Minibinder variants against the flagellar FliJ protein from Acuticoccus

Target sequence: MKRPERLARLARAQRALADLAKAESIAANARYEDSRAQADEILSALNETSVLHGFAVSSMAETLRRNGRTTERLRRVADERAGQHAREDRTAEVLEERAAAASLQARRKAERQSIEILVSSPRRR

Starting binder: MDNKLAIEIYEGLKKMVRKELKKADSDEEKKKIIRYHIREIREARSKLQKIAKRLKADPDPSESTKEQIDLAEQFILAFTKYIEYLEKLLKELN

Co-folded model of the target and the binder:
């Protein structure tokens, strides 16, 4: 297999991996955002209740810390999946750049060889 | 589901209102404080009941959704008991 074709195939394979990592990252972030939004809705209802403002410091803070463990776990997973996507995307970009460079180099070589054949070919008359 | 959180919330609410009632200068001021708490807590309970109803409508709830339902229900229970306690105090002042 020629080098430009091998690099192009590797670049396409890596882009597919980056696309999967992107999908996983989007899904993980959506789960985190949903968890946070649901928790925020309950907190908003409580915060609109003025008589609870003095209460929330001791008892409610512990309640909110317990409730926040799932949201924090989902945030850590989302951060991990975003990092994985960023790494896979950068690798795909590098391979895409190398494949493009190899393709250009092969084209320039073929063009030089064609010119050499034309200059060397007997004609005419 | 355990009721430990609901008990903590209820006991905290009773402690809080007792501090407020100690500062009141008259039985009429105490009644005003109690009525205000009843009104505010009824509104909060209503909002949480609407949230819980909406979350329960999900036919395939996530672990997070289930936790939020349980949290809302614990507050609803605590608020219900607290309103009952406040209504008893109000009758004792009348």
């Amino acid at each position: 297999m020629k080098r430009p074709e091998r690099l192009a195939r590797l670049a396409r394979a890596q882009r597919a991996l980056a696309d999967l990592a992107k999908a996983e990252s989007i899904a993980a972030n959506a789960r985190y955002e949903d968890s946070r939004a649901q928790a925020d809705e309950i907190l908003s209802a409580l915060n609109e209740t003025s008589v609870l403002h003095g209460f929330a410091v001791s008892s409610m803070a512990e309640t909110l810390r317990r409730n926040g463990r799932t949201t924090e776990r989902l945030r850590r997973v989302a951060d991990e999946r975003a990092g994985q996507h960023a790494r896979e995307d950068r690798t795909a970009e590098v391979l895409e750049e190398r494949a493009a460079a190899a393709s250009l180099q092969a084209r320039r070589k073929a063009e030089r060889q064609s010119i050499e054949i034309l200059v060397s070919s007997p004609r005419r008359r | 589901m355990d009721n430990k959180l609901a008990i903590e919330i209820y006991e905290g609410l009773k402690k809080m209102v007792r501090k407020e009632l100690k500062k009141a200068d008259s039985d009429e001021e105490k009644k005003k404080i109690i009525r205000y708490h009843i009104r505010e807590i009824r509104e909060a309970r209503s909002k949480l009941q609407k949230i819980a109803k909406r979350l329960k409508a999900d036919p395939d709830p996530s672990e997070s959704t289930k936790e939020q339902i349980d949290l809302a229900e614990q507050f609803i229970l605590a608020f219900t008991k607290y309103i009952e306690y406040l209504e008893k105090l109000l009758k004792e002042l009348n």

All structures and outcomes here came from computation, and none was measured in an experiment.

1. The first variant changed binder tyrosine 36 to leucine and glutamine 68 to asparagine. Tyr36 had hydrogen-bonded to target Ser50 and rested on Val51, while Gln68 had met target Gln38, Ala39 and Ile42 and bonded to Asn67. According to the prediction, the pair made the binder better at holding the target, and this became the incumbent. Leu36 kept the Val51 contact, Asn68 hydrogen-bonded to Gln38, and binder Glu40 gained a bond to the Val51 backbone. Shorter side chains may have fitted more closely, though neither change was tested alone.

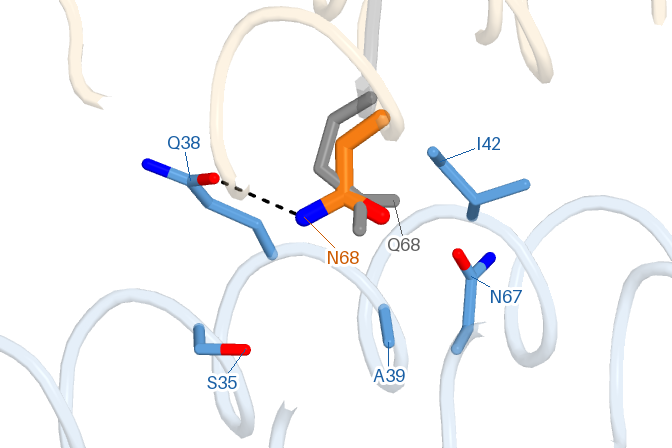
Glutamine 68 to asparagine near target Gln38, Ile42 and Asn67, with the old side chain gray, the new one orange and target residues blue. Only one of the repeated predictions is pictured each time, with dashes for its possible hydrogen bonds; the text goes by what most predictions agree on, which may be fewer bonds.

2. Next, binder glutamate 8 went to glutamine and arginine 54 to asparagine. Glu8 had hydrogen-bonded to target Ser59, and Arg54 had formed a salt bridge with target Glu41. The modelled effect was to leave binding about as it was, so the incumbent stayed. Gln8 only brushed the target and Asn54 made no lasting contact, suggesting that neither polar interaction was essential.

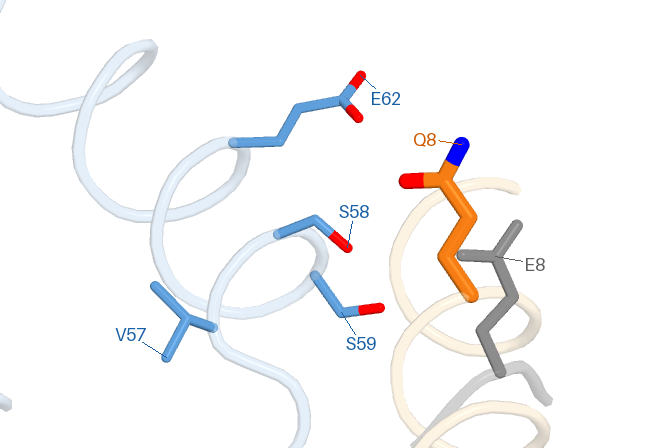
Glutamate 8 to glutamine beside target Ser59 and Glu62.

3. Binder alanine 44, which lay against target Thr49, became threonine. There was reason to expect neither stronger nor weaker binding, and the change was not kept. Thr44 hydrogen-bonded to Thr49 and reached target Leu46, but the bond may only have repaid the cost of taking its hydroxyl out of water.

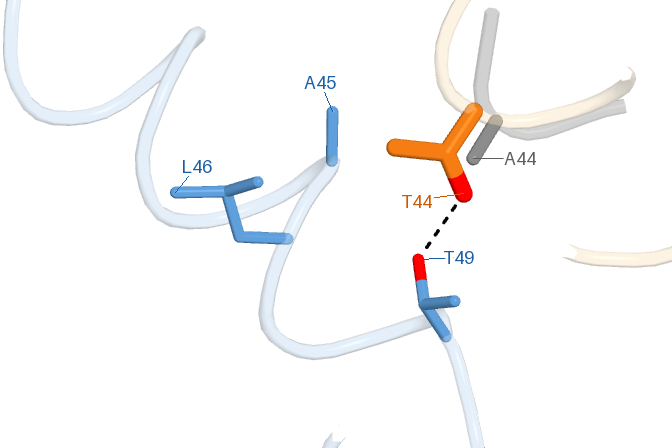
Alanine 44 to threonine with target Ala45, Leu46 and Thr49.

4. This variant took binder glycine 12 to tyrosine and serine 64 to phenylalanine. Gly12 had grazed target Phe55 and Val57, and Ser64 had hydrogen-bonded to target Ser35. The pair appeared detrimental to predicted binding and was dropped. Tyr12 bonded to the backbone of target Gly54 and Phe55, and Phe64 met Thr70, Arg73 and Leu74, but binder Leu13 lost Phe55. Either ring might have disturbed the existing fit.

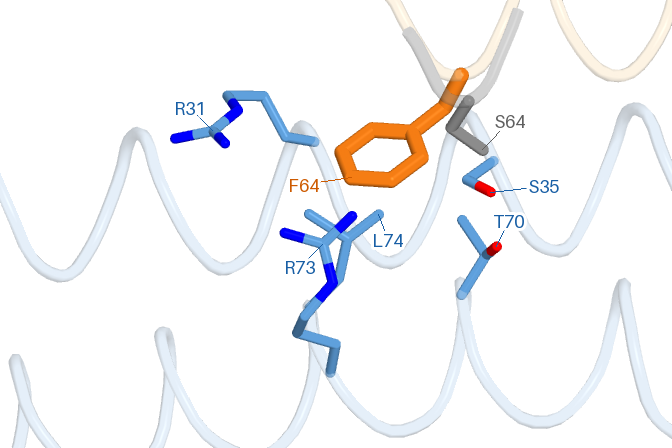
Serine 64 to phenylalanine among target Ser35, Thr70, Arg73 and Leu74.

5. Binder serine 64, the partner of target Ser35, was then changed alone to alanine. Set against the incumbent, this variant was a roughly equivalent binder in the model and was not adopted. Ala64 made only faint contacts, so the serine's hydrogen bond was probably dispensable.

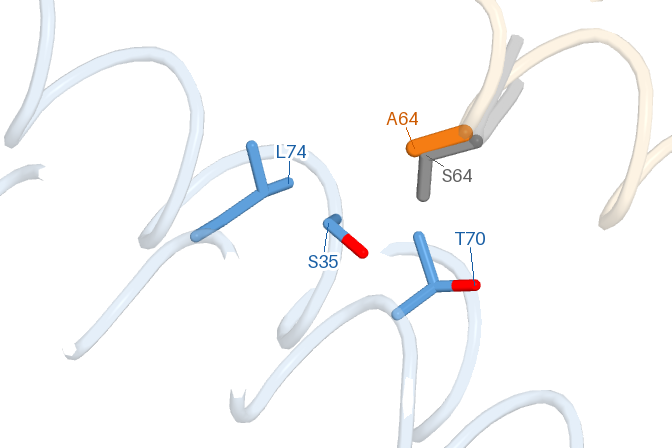
Serine 64 to alanine near target Ser35, Thr70 and Leu74.

6. Binder isoleucine 51 became arginine, and serine 64 became histidine. Ile51 had leaned on target Glu41 and Ile42, with Ser64 bonded to Ser35. Predicted binding afterward was far weaker, and both changes were discarded. His64 kept the Ser35 bond and added target Thr70, while Arg51 lost Ile42 and touched Glu41 without forming a salt bridge. Losing nonpolar cover on Ile42 was a plausible cause, although the bulkier histidine could have contributed.

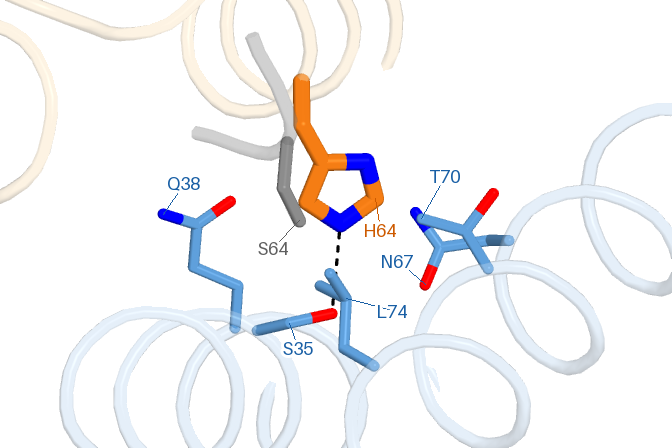
Serine 64 to histidine near target Ser35, Gln38 and Thr70.

7. Binder glutamate 67, hydrogen-bonded to target Thr70, was changed to asparagine. The prediction made the binder no better or worse at holding the target, leaving the incumbent in place. The shorter side chain lost the bond and just skimmed the target's own Asn67, so that bond apparently counted for little.

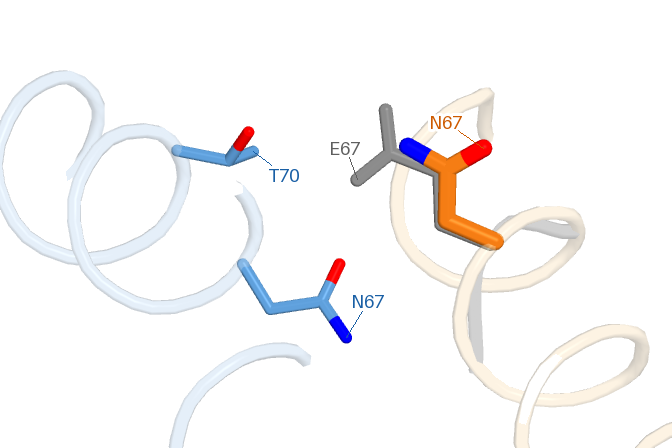
Binder glutamate 67 to asparagine beside target Asn67 and Thr70.

8. Binder isoleucine 51, resting on target Glu41 and Ile42, went to methionine. The computed effect was to strengthen binding, making this the new incumbent. Met51 kept both contacts and reached target Gln38. Binder Leu48 also gained target Ala45, and Asn68 bonded to target Asn67. A flexible, unbranched, nonpolar chain probably followed this helix surface better while still covering Ile42.

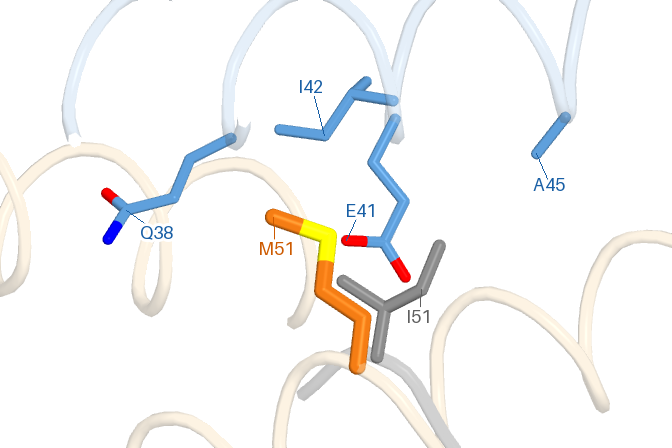
Isoleucine 51 to methionine against target Gln38, Glu41, Ile42 and Ala45.

9. Binder leucine 36, in contact with target Val51, became histidine. There was reason to expect about the same binding, and leucine stayed. His36 still met Val51, although binder Glu40 lost its hydrogen bond to the Val51 backbone and some of its hold on Ser50. Position 36 seemed tolerant, perhaps because either side chain could cover the valine.

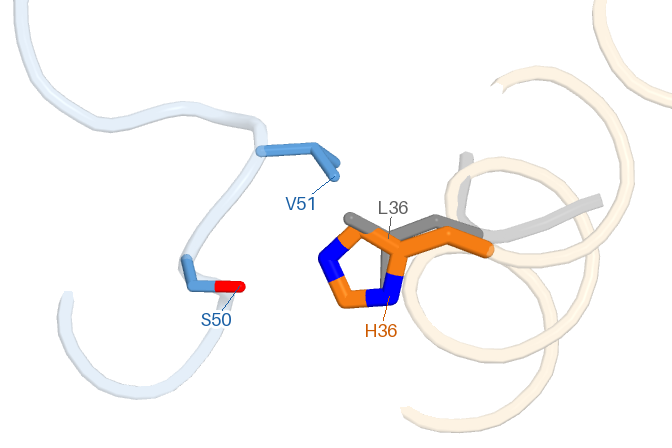
Leucine 36 to histidine beside target Ser50 and Val51.

10. Binder leucine 13, which sat against target Phe55, was changed to aspartate. This appeared harmful to modelled binding and was not kept. Asp13 scarcely reached Phe55 or Leu52, and binder Leu5 and Glu8 lost contacts with target Met60 and Ser59, respectively. A short, charged group was likely a poor partner for this hydrophobic patch.

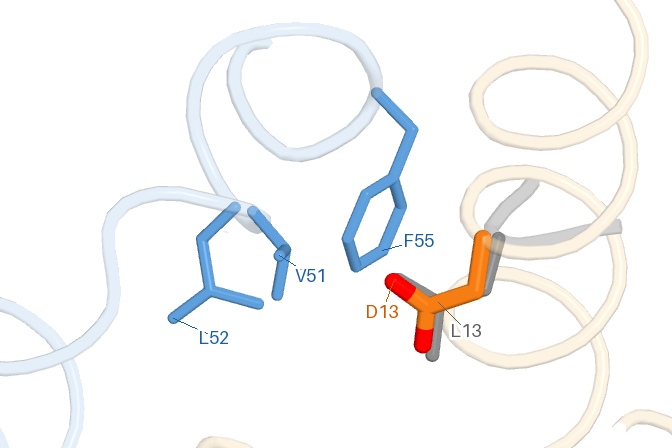
Leucine 13 to aspartate near target Val51, Leu52 and Phe55.

11. Here binder methionine 51 returned to isoleucine, and arginine 54 went to asparagine. Met51 had spanned target Gln38, Glu41 and Ile42, while Arg54 had paired with Glu41. Compared with the incumbent, the variant was a weaker predicted binder and was set aside. Ile51 no longer reached Gln38, and the salt bridge vanished. Given variants 2 and 8, undoing the methionine was the likelier cause.

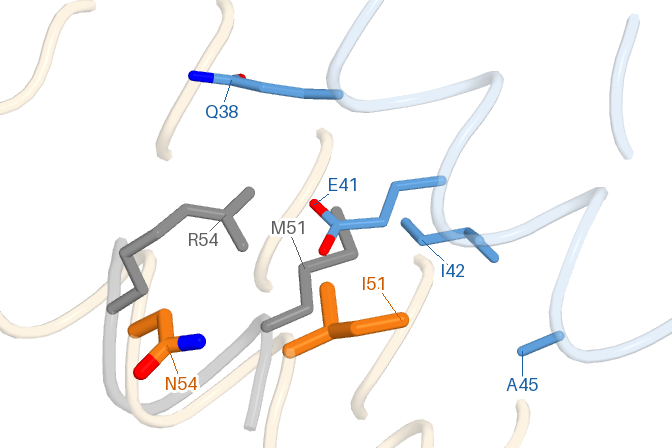
Methionine 51 to isoleucine and arginine 54 to asparagine, with target Gln38, Glu41 and Ile42.

12. Binder methionine 51 to isoleucine was next combined with leucine 55 to tyrosine. Both old residues had touched target Gln38, with Met51 also covering Glu41 and Ile42. Binding after these changes was computed to be weaker, so the incumbent remained. Tyr55 hydrogen-bonded to Glu41 and the Gln38 backbone, but that evidently did not make up for Ile51, which again fell short of Gln38.

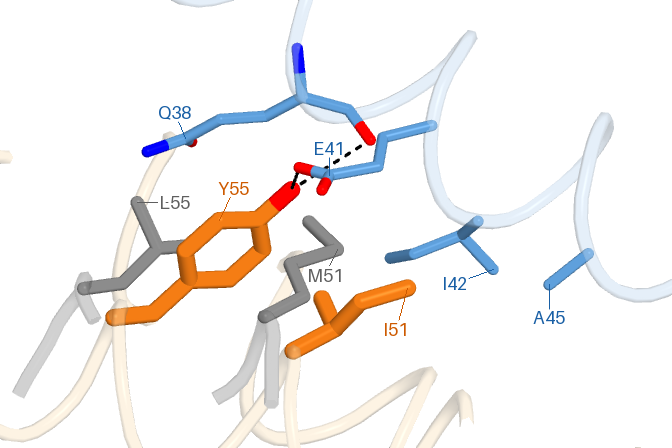
Methionine 51 to isoleucine and leucine 55 to tyrosine, with target Gln38, Glu41 and Ile42.

13. Binder leucine 55, lying against target Gln38, was changed alone to alanine. According to the prediction, this improved the binder's hold, and it became the incumbent. Ala55 hardly touched Gln38, but binder Ser62 now met target Arg31 and Leu71 met Thr63. Binder Asp58 also approached the like-charged target Asp34, and Glu67 lost its Thr70 bond. These mixed shifts gave no clear explanation, though removing bulk may have let the binder settle differently.

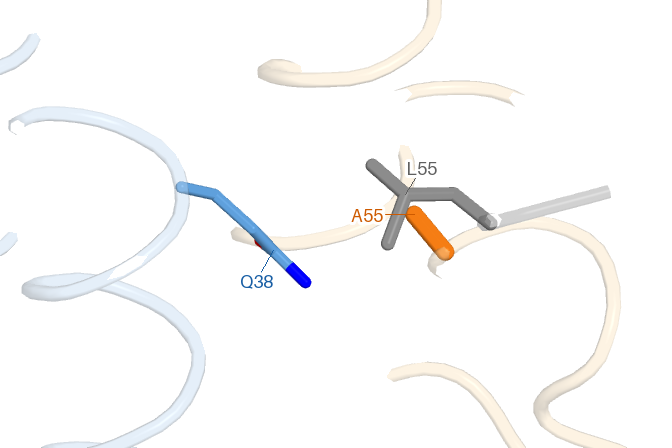
Leucine 55 to alanine beside target Gln38.

14. Binder alanine 72, in only glancing contact with target Ile42, became glutamate. The predicted effect was to weaken binding greatly, and alanine stayed. Glu72 pressed against Ile42, while binder Leu48 lost Ile42 and Ala45 and Met51 lost Gln38. The larger side chain probably crowded its neighbours off the target while placing a charge against a nonpolar surface.

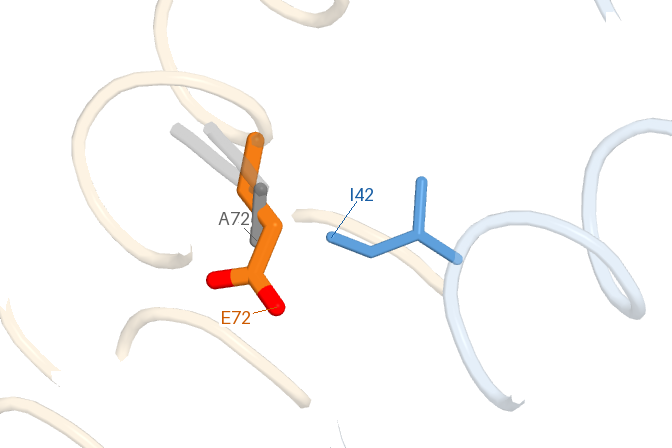
Alanine 72 to glutamate beside target Ile42.

15. This variant changed binder isoleucine 41 to threonine and alanine 55 to methionine. Ile41 had nestled against target Val51 and Leu52, and Ala55 had skimmed Gln38. There was reason to expect much weaker binding, and the pair was dropped. Thr41 lost Leu52 and nearly lost Val51, while Met55 restored contact with Gln38. Both less hydrophobic cover at 41 and renewed bulk at 55 could have hurt.

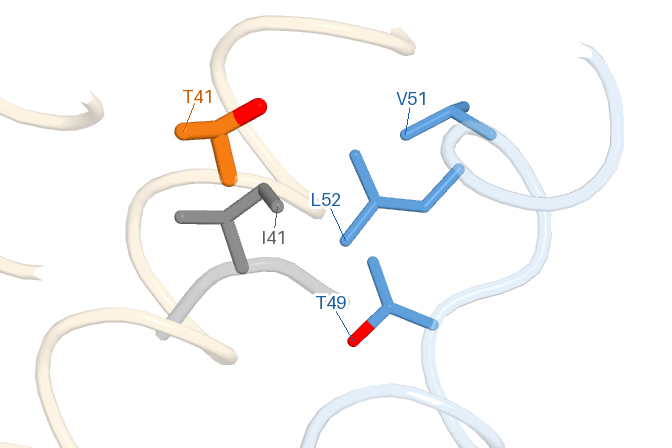
Isoleucine 41 to threonine near target Thr49, Val51 and Leu52.

16. Binder glutamate 8 went to glutamine, together with asparagine 68 to alanine. Glu8 had hydrogen-bonded to target Ser59, and Asn68 to target Gln38 and Asn67. The pair appeared severely detrimental to predicted binding and was not carried forward. Ala68 still touched Gln38, but neither new residue kept its hydrogen bonds. Since Gln8 had been tolerated in variant 2, suspicion fell mainly on losing Asn68, though that change was not isolated.

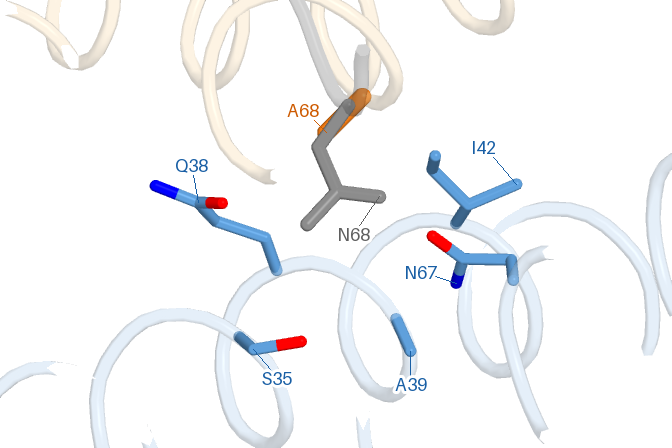
Asparagine 68 to alanine near target Gln38, Ile42 and Asn67.

17. Binder alanine 44, still against target Thr49, was again changed to threonine. Set against the incumbent, the variant was predicted to bind about equally well and was not adopted. Thr44 bonded to Thr49 as before, this time touching target Ala45. The site apparently had room for a hydroxyl but gained little from it.

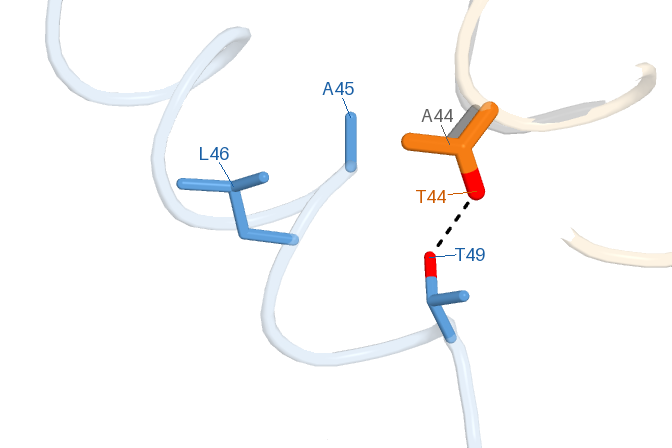
Alanine 44 to threonine beside target Ala45, Leu46 and Thr49.

The best design was variant 13, carrying tyrosine 36 to leucine, isoleucine 51 to methionine, leucine 55 to alanine and glutamine 68 to asparagine. Its interface was modelled with confidence, and it was predicted to bind far better than the starting binder.

Final binder: MDNKLAIEIYEGLKKMVRKELKKADSDEEKKKIIRLHIREIREARSKLQKMAKRAKADPDPSESTKENIDLAEQFILAFTKYIEYLEKLLKELN

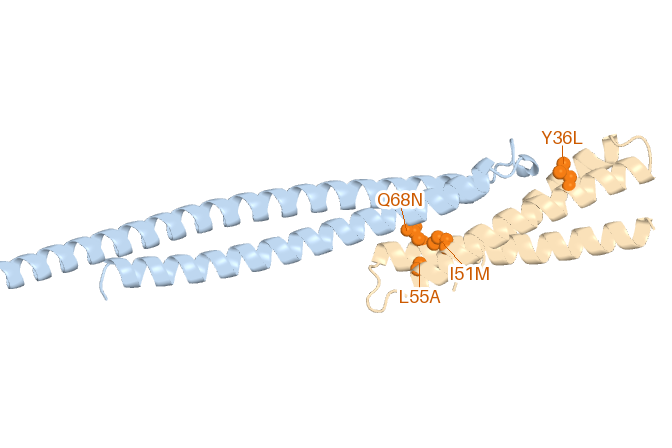
The final complex, with the target pale blue, the binder pale orange and the side chains that differ from the start as orange spheres.

Overall, the predictions favored nonpolar cover for the target's hydrophobic residues. Binder Leu13 served target Phe55, alongside Ile9 and Met16, and binder Ile41 covered Val51 and Leu52. Binder Leu48, Met51 and Leu71 surrounded target Ile42, with methionine preferred over isoleucine at 51. Binder Phe75 and Phe79 lay against target Leu46 but were never varied.

Near target Gln38, the predictions favored a small residue at binder position 55 and probably a short hydrogen-bonding amide at 68. Other polar contacts, from binder positions 8, 54, 64 and 67, looked expendable, and positions 36 and 44 allowed some choice. The changes to avoid were charges against the hydrophobic patches, as at 13 and 72 and possibly 51. On the less certain evidence of paired changes, the predictions also argued against a small polar residue at 41 and large rings at 12 or 64.